# Minibinder substitutions against the pseudouridine synthase RluA

This site on RluA, a dual-specificity RNA pseudouridine synthase, posed a problem of mixed chemistry. It consisted mostly of loops, where a tryptophan, prolines and valines lay among charged side chains. A binder had to cover the nonpolar surfaces while leaving nearby charges either paired or in water.

Target sequence: MSEYNPPDEPLNILYHDHELLLVDKPTGLLSVPGKGPELADCLISRIQAVFPDALGVHRLDRDTSGVMVFAMTRHAQRHLNLQFERRMVKKTYIARVFGKVAEREGRVDLPLIVDWPNRPKQHVNHETGKQAITDWKVLRYGENETRLRLTPQTGRSHQLRVHMLEIGHAILGDPFYATGPARDAPRLMLHAESIRVRHPDGGKGLTFKAKCQF

Starting binder, 70 residues: MKPLISKEYFDKLFKGWEEDANFIVKNYVDGTIDEAFMLLFLKDETQDFVDYVMSEMYKNLKKQLKEALQ

The predicted pose of the binder on its target:
């Protein structure tokens, strides 16, 4: 287990109103507290130090960066939770994966289940796994890597990381799933680029973006 | 027919779930997460545990049926 050294940067607030708070989570910061006092520093705690009424509705992996939505009221929290449950929330990610992806676009439809003895790791299981679907599109090719936009249709733990591994193109810098040259990167090359939600007050569709820094 | 999962192995897995669940509840008690977020995490953690145990039991059932039908 790697030592936890989260960034100490100020919160990057993307948008704030009476119902919603959008932030850009930095890589290396947990979304919620981990086990033990060394893992107490996390995004929601930092947010609550500035916005005491902020409520969580979803998570990003520690090493994934990008846009997250928080509720400013219990009404907003219930509204957003329902949107996630009904798969109404739309998200895109930017990833840099190892190697040249042959097709310009595609879909991974591989069911996932936790490997409980080795949690939080996940793996494909066609018999008992839960449906997991990821669409991808090539944005550009690099030297022995490919930049992709990923559009998950489901939200399983580590879904994008395992799905890219399974098509032979592990996300660069992934401490769990990348091996060899694919692991040789300064961070996990995965970023939550955009999120589209319905506003809890009135239902207007809104899209928020966080700039990818890699 | 043999048990689909040993008591020893099940107890090991269950203890892991218990520790994780207790930690989630502690976060709520400490005020870091609210009740709705706590219940969401408990549901997810419990579902993961159940899914894994059932997957192991199903795998062992298939193995025992193959052996019994030889």
């Amino acid at each position: 287990m790697s030592e936890y050294n989260p960034p100490d940067e100020p919160l990057n607030i993307l948008y704030h109103d009476h119902e919603l708070l959008l932030v850009d989570k930095p890589t290396g910061l947990l979304s919620v507290p981990g086990k033990g006092p060394e893992l107490a520093d996390c995004l929601i705690s930092r947010i609550q130090a500035v916005f005491p009424d902020a409520l969580g509705v979803h998570r990003l992996d520690r090493d994934t960066s990008g846009v997250m939505v928080f509720a400013m009221t219990r009404h907003a929290q219930r509204h957003l939770n329902l949107q996630f449950e009904r798969r109404m929330v739309k998200k895109t990610y930017i990833a840099r994966v190892f190697g040249k992806v042959a097709e310009r676009e595609g879909r991974v439809d591989l069911p996932l289940i936790v490997d409980w003895p080795n949690r939080p790791k996940q793996h494909v299981n066609h018999e008992t796994g839960k449906q997991a679907i990821t669409d991808w599109k090539v944005l550009r090719y690099g030297e022995n890597e490919t930049r992709l936009r990923l559009t998950p249709q489901t939200g399983r733990s580590h879904q994008l990381r395992v799905h890219m591994l399974e098509i032979g193109h592990a996300i660069l810098g992934d401490p769990f799933y990348a091996t060899g040259p694919a692991r040789d990167a300064p961070r996990l090359m995965l970023h939550a680029e955009s999120i589209r939600v319905r506003h809890p007050d009135g239902g207007k569709g809104l899209t928020f973006k966080a700039k990818c820094q890699f | 027919m043999k048990p689909l999962i040993s008591k020893e192995y099940f107890d090991k897995l269950f203890k892991g779930w218990e520790e994780d669940a207790n930690f989630i509840v502690k976060n709520y008690v400490d005020g870091t997460i609210d009740e709705a977020f706590m219940l969401l995490f408990l549901k997810d953690e419990t579902q993961d545990f159940v899914d894994y145990v059932m997957s192991e039991m199903y795998k062992n059932l298939k193995k025992q049926l193959k052996e019994a039908l030889q």

Binding was never measured; every structure and outcome here is a computed prediction. Each trial altered the template, meaning the best design up to that point. Target residues are labelled as such, and all others belong to the binder.

## Trial 1: position 13

The binder with L to S at position 13 was expected to bind about as avidly as the template, which was kept. In helix 1, L13 had rested against target W116 and made a backbone hydrogen bond with it. Serine only grazed that residue, and the backbone hydrogen bond between G16 and target R119 also disappeared. These contacts appeared dispensable.

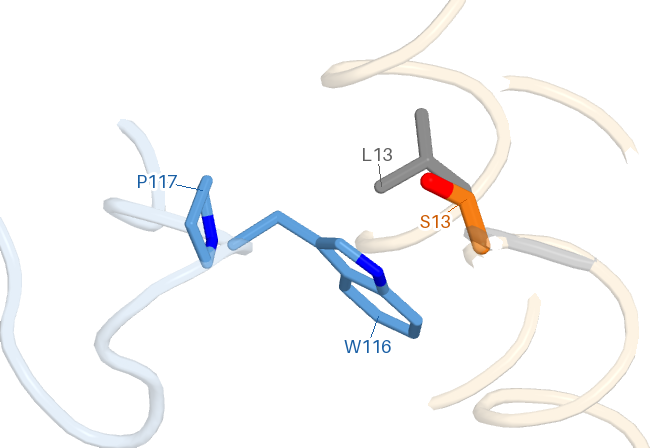
L to S at position 13 near target W116 and P117, with the old side chain gray, the new one orange and target residues blue. Here and below, any dashes link polar atoms that lie close in one sampled model; a bond that most other predictions lack is treated as absent in the text.

## Trial 2: position 52

With Y to Q at position 52, the predicted grip on the target was far looser than before. The tyrosine, in helix 2, had lain against target W116 and P117, whereas the variant could not be placed reliably. Glutamine probably lacked the broad, flat surface that suits tryptophan and proline rings.

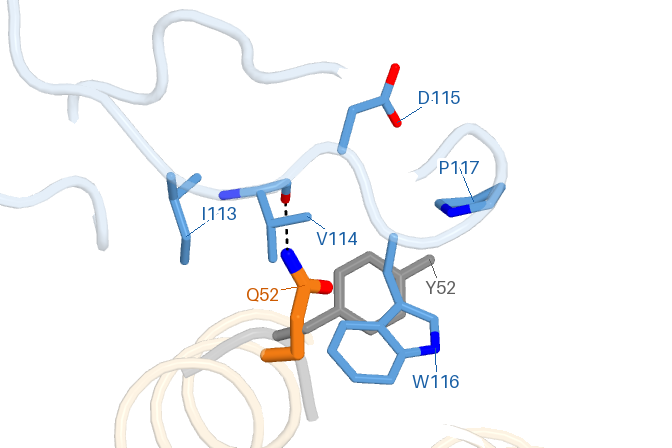
Y to Q at position 52, beside target residues I113 through P117.

## Trial 3: position 36

Next to the template, the variant with A to L at position 36 was predicted to bind worse. This helix 2 alanine had only brushed target Q77, and leucine found no lasting partner. Elsewhere, D20 lost its salt bridge to target K35, and F23 exchanged target P33 for target G36. The added bulk may have disturbed how the helices sat.

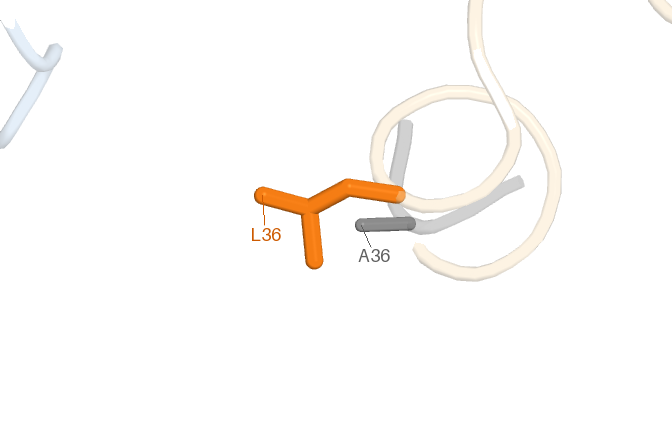
A to L at position 36, with the old binder laid onto the new pose.

## Trial 4: positions 13 and 49

The binder with L to E at position 13 and F to Y at position 49 was expected to bind less avidly than the template. Both original residues had touched target W116, one from each helix, and the variant had no dependable pose. Extra polarity around the tryptophan was a plausible cause, but neither substitution was tested alone.

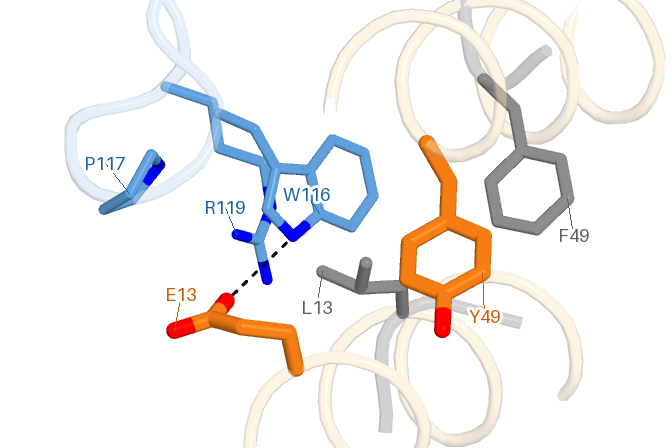
L to E at position 13 and F to Y at position 49, near target W116, P117 and R119.

## Trial 5: position 23

F to Y at position 23 left the modelled grip looser than before. From helix 1, phenylalanine had covered target P33, G34 and K35. Tyrosine met target K35 and G36 instead, suggesting that accommodating its hydroxyl drew the ring off the proline.

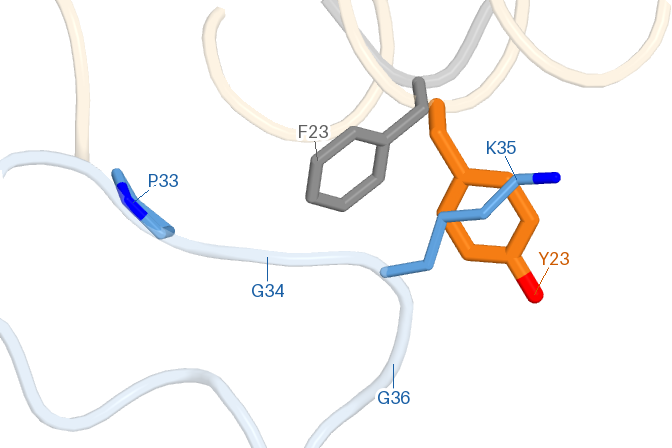
F to Y at position 23, along target residues P33 through G36.

## Trial 6: positions 48 and 55

Compared with the template, the variant with D to R at position 48 and S to N at position 55 was predicted to bind far worse. In helix 2, D48 had lain against target V114 and W116, while S55 hydrogen-bonded to target N125 and T128. No reliable complex emerged, and the effects of the charge reversal and the larger amide could not be separated.

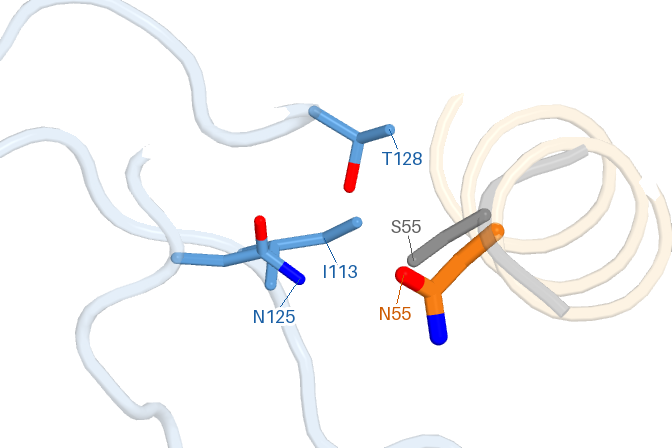
S to N at position 55 near target I113, N125 and T128, with the variant laid onto the earlier pose.

## Trial 7: position 40

The binder with L to N at position 40 was expected to bind far less avidly than the template. Leucine had made only glancing contact with target V57, too little to explain why the variant's placement became uncertain. Asparagine, being polar and a poor helix former, may have destabilized helix 2.

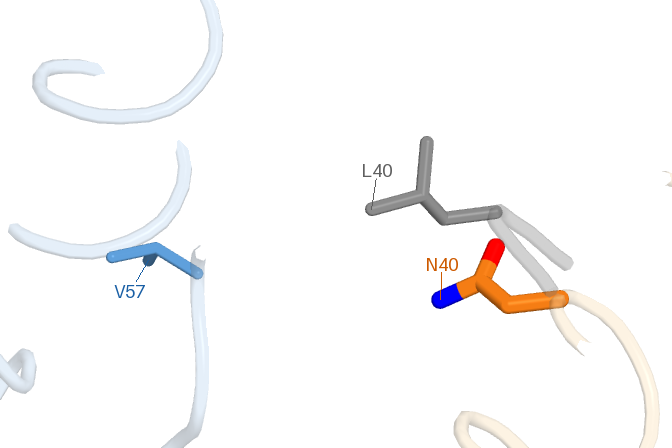
L to N at position 40, beside target V57.

## Trial 8: positions 36 and 37

With A to G at position 36 and F to H at position 37, the predicted grip was tighter than before, and this variant became the template. Glycine gave up alanine's faint contact with target Q77. Next door in helix 2, F37 had covered target G56, V57 and H58, whereas histidine met target P33. F23 meanwhile left target P33 and G34 for target G36. This trial alone could not assign the gain to either substitution.

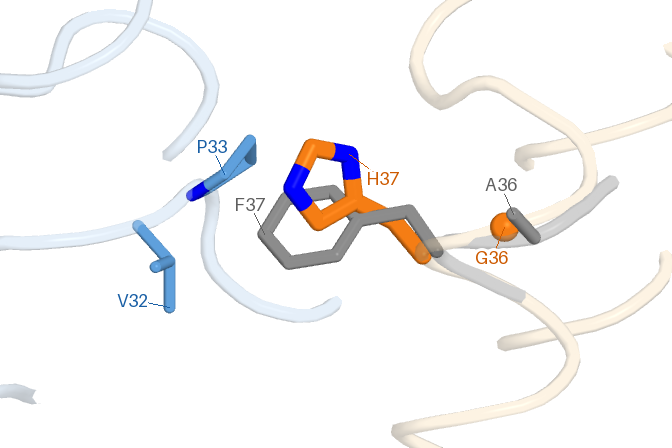
A to G at position 36 and F to H at position 37 near target V32 and P33, with the old binder laid onto the new pose.

## Trial 9: position 13

Next to the new template, the variant with L to H at position 13 was predicted to bind far worse. Leucine had still touched target W116, but with histidine no convincing pose was found. Since serine had been tolerated, albeit in an earlier template, the cause was more likely a poor fit of histidine than the absence of leucine.

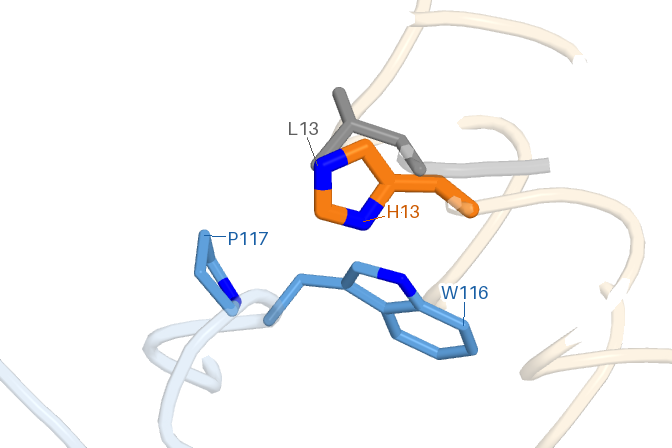
L to H at position 13, near target W116 and P117.

## Trial 10: position 37

The binder with H to F at position 37 was expected to bind far more avidly than the template, and replaced it. The binder shifted, with the restored phenylalanine against target V32, G56 and V57 and F23 back on target P33 and G34. That valine-rich patch apparently preferred a nonpolar ring.

Only G36 now distinguished the design from the start, so the gain in trial 8 could be credited to glycine. Together with trial 3, this suggested that smaller was better at position 36, although direct contacts did not explain why.

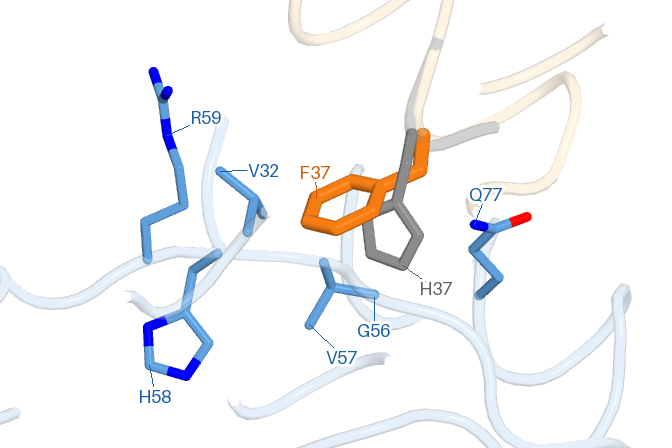
H to F at position 37 near target V32, G56 and V57, with the old binder laid onto the new pose.

## Trial 11: position 23

F to Q at position 23 made the computed grip far looser than before. Like tyrosine, glutamine reached target K35 and G36 but left target P33 and G34. The binder moved, and N27 and T32 also lost target P33. A new salt bridge from E45 to target K35 evidently did not compensate.

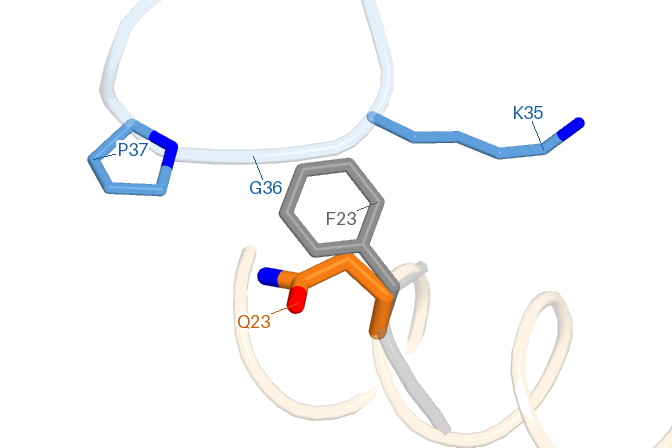
F to Q at position 23 near target K35, G36 and P37, with the old binder laid onto the new pose.

## Trial 12: position 51

Relative to the template, the variant with D to E at position 51 was predicted to bind worse. Either acid formed a salt bridge from helix 2 to target K130, but glutamate leaned on that lysine instead of target I113. With charge unchanged, the shorter reach of aspartate seemed to matter.

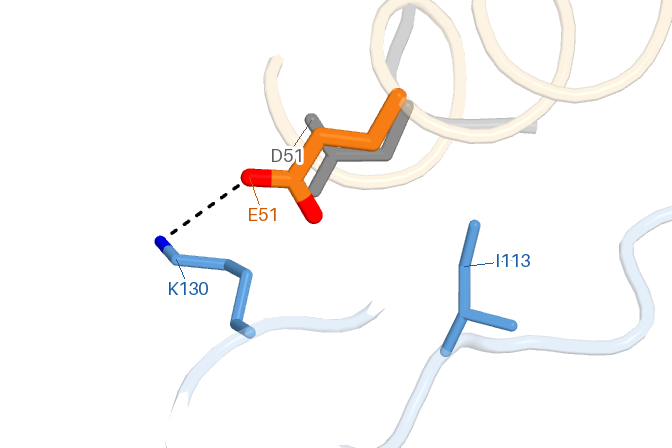
D to E at position 51, with target I113 and K130.

## Trial 13: position 19

The binder with E to P at position 19 was expected to bind far less avidly than the template. Glutamate had scarcely reached target K35, yet the variant had no trustworthy pose. Proline lacks the amide hydrogen needed for helical hydrogen bonding, and probably distorted helix 1 close to D20 and F23.

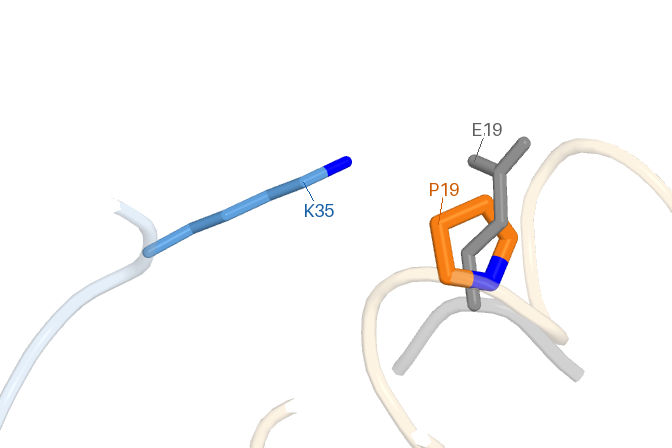
E to P at position 19, near target K35.

## Trial 14: position 52

With Y to V at position 52, the modelled grip was far looser than before. Valine still touched target W116 but missed target P117, and E45 lost its contacts with target W116 and R119. As both polar glutamine and nonpolar valine had fared badly, the position seemed to need a large ring.

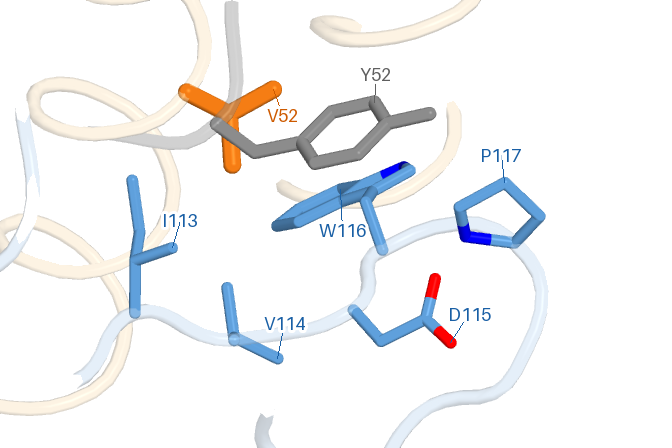
Y to V at position 52, beside target residues I113 through P117.

## Trial 15: position 23

Next to the template, the variant with F to N at position 23 was predicted to bind far worse. Asparagine held no consistent contact, the binder shifted, and D34, in the loop between the helices, lost target L55 and Q77. Every replacement for F23 had let go of target P33 and G34, suggesting that a plain phenyl ring best fitted this stretch.

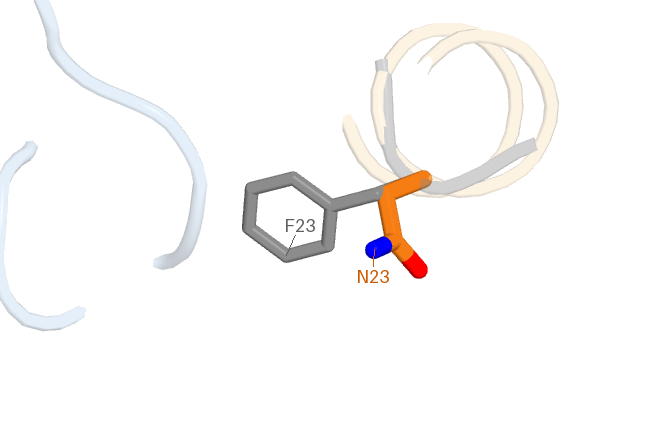
F to N at position 23, with the old binder laid onto the new pose.

## Trial 16: position 41

F to L at position 41 made the predicted grip tighter than before, and the substitution was carried forward. This helix 2 position kept contact with target R59 but gave up target V32. L40 settled against target V57 and T32 gained a backbone hydrogen bond with target Q48, although S55 lost its bond to target N125. The smaller side chain may have let its neighbors approach more closely.

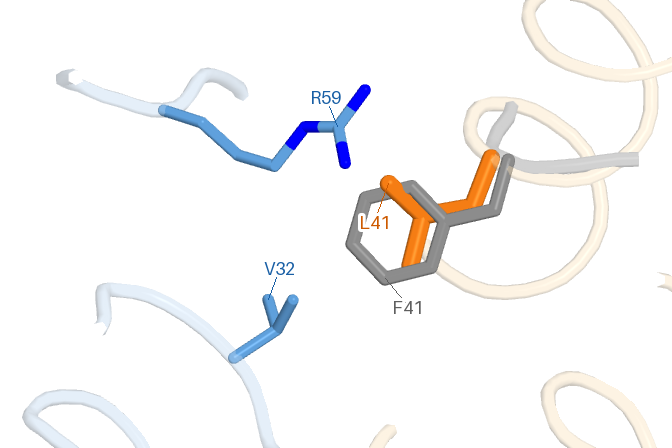
F to L at position 41, with target V32 and R59.

## Trial 17: position 40

Compared with that template, the variant with L to R at position 40 was predicted to bind worse. Leucine had rested on target V57, whereas arginine only skimmed target V57 and N81. S55 regained its bond to target N125, apparently without offsetting the loss. As in trial 7, a nonpolar side chain seemed preferable.

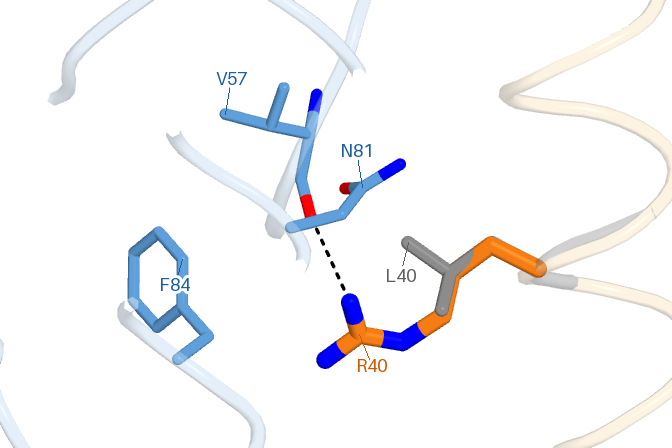
L to R at position 40, near target V57, N81 and F84.

## Trial 18: position 48

The binder with D to M at position 48 was expected to bind about as avidly as the template, which was retained. Methionine lay against target V114 and W116 just as aspartate had, implying that negative charge was not essential here.

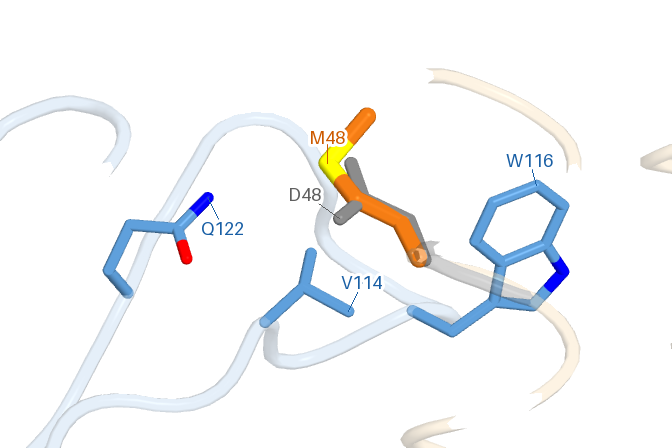
D to M at position 48, near target V114, W116 and Q122.

## The resulting design and what the predictions favored

The best design came from trial 16 and carried A to G at position 36 and F to L at position 41. It was predicted to bind far better than the starting binder, with a confidently modelled interface.

Final sequence: MKPLISKEYFDKLFKGWEEDANFIVKNYVDGTIDEGFMLLLLKDETQDFVDYVMSEMYKNLKKQLKEALQ

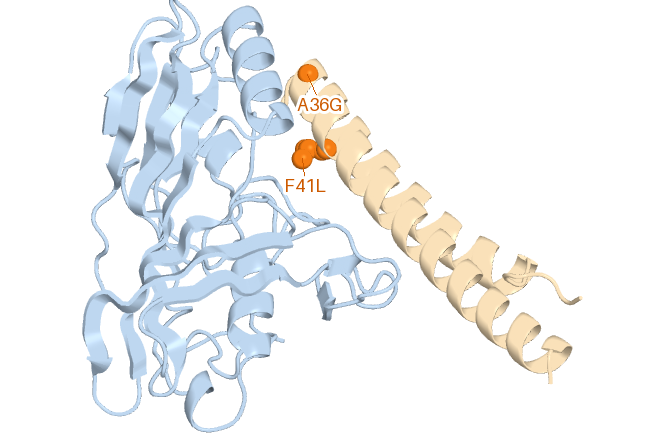
The final complex, with the target pale blue, the binder pale orange and side chains that differ from the start as orange spheres.

The predictions favored an interface carried by aromatic rings: F23 on target P33 through K35, F37 on target V32, G56 and V57, and Y52 on target W116 and P117. Around F37, they favored glycine at position 36 and leucines at positions 40 and 41. Aspartate suited position 51, where it met both target I113 and target K130. Other contacts, including W17 on target W116 and the D20 salt bridges to target K35 and R119, were present but not tested directly.

Serine at position 13 and methionine at position 48 were tolerated without gain. The predictions argued against polar replacements at positions 23, 37 and 40, loss of the ring at 52, added bulk at 36, a longer acid at 51, histidine at 13 and proline at 19 within helix 1.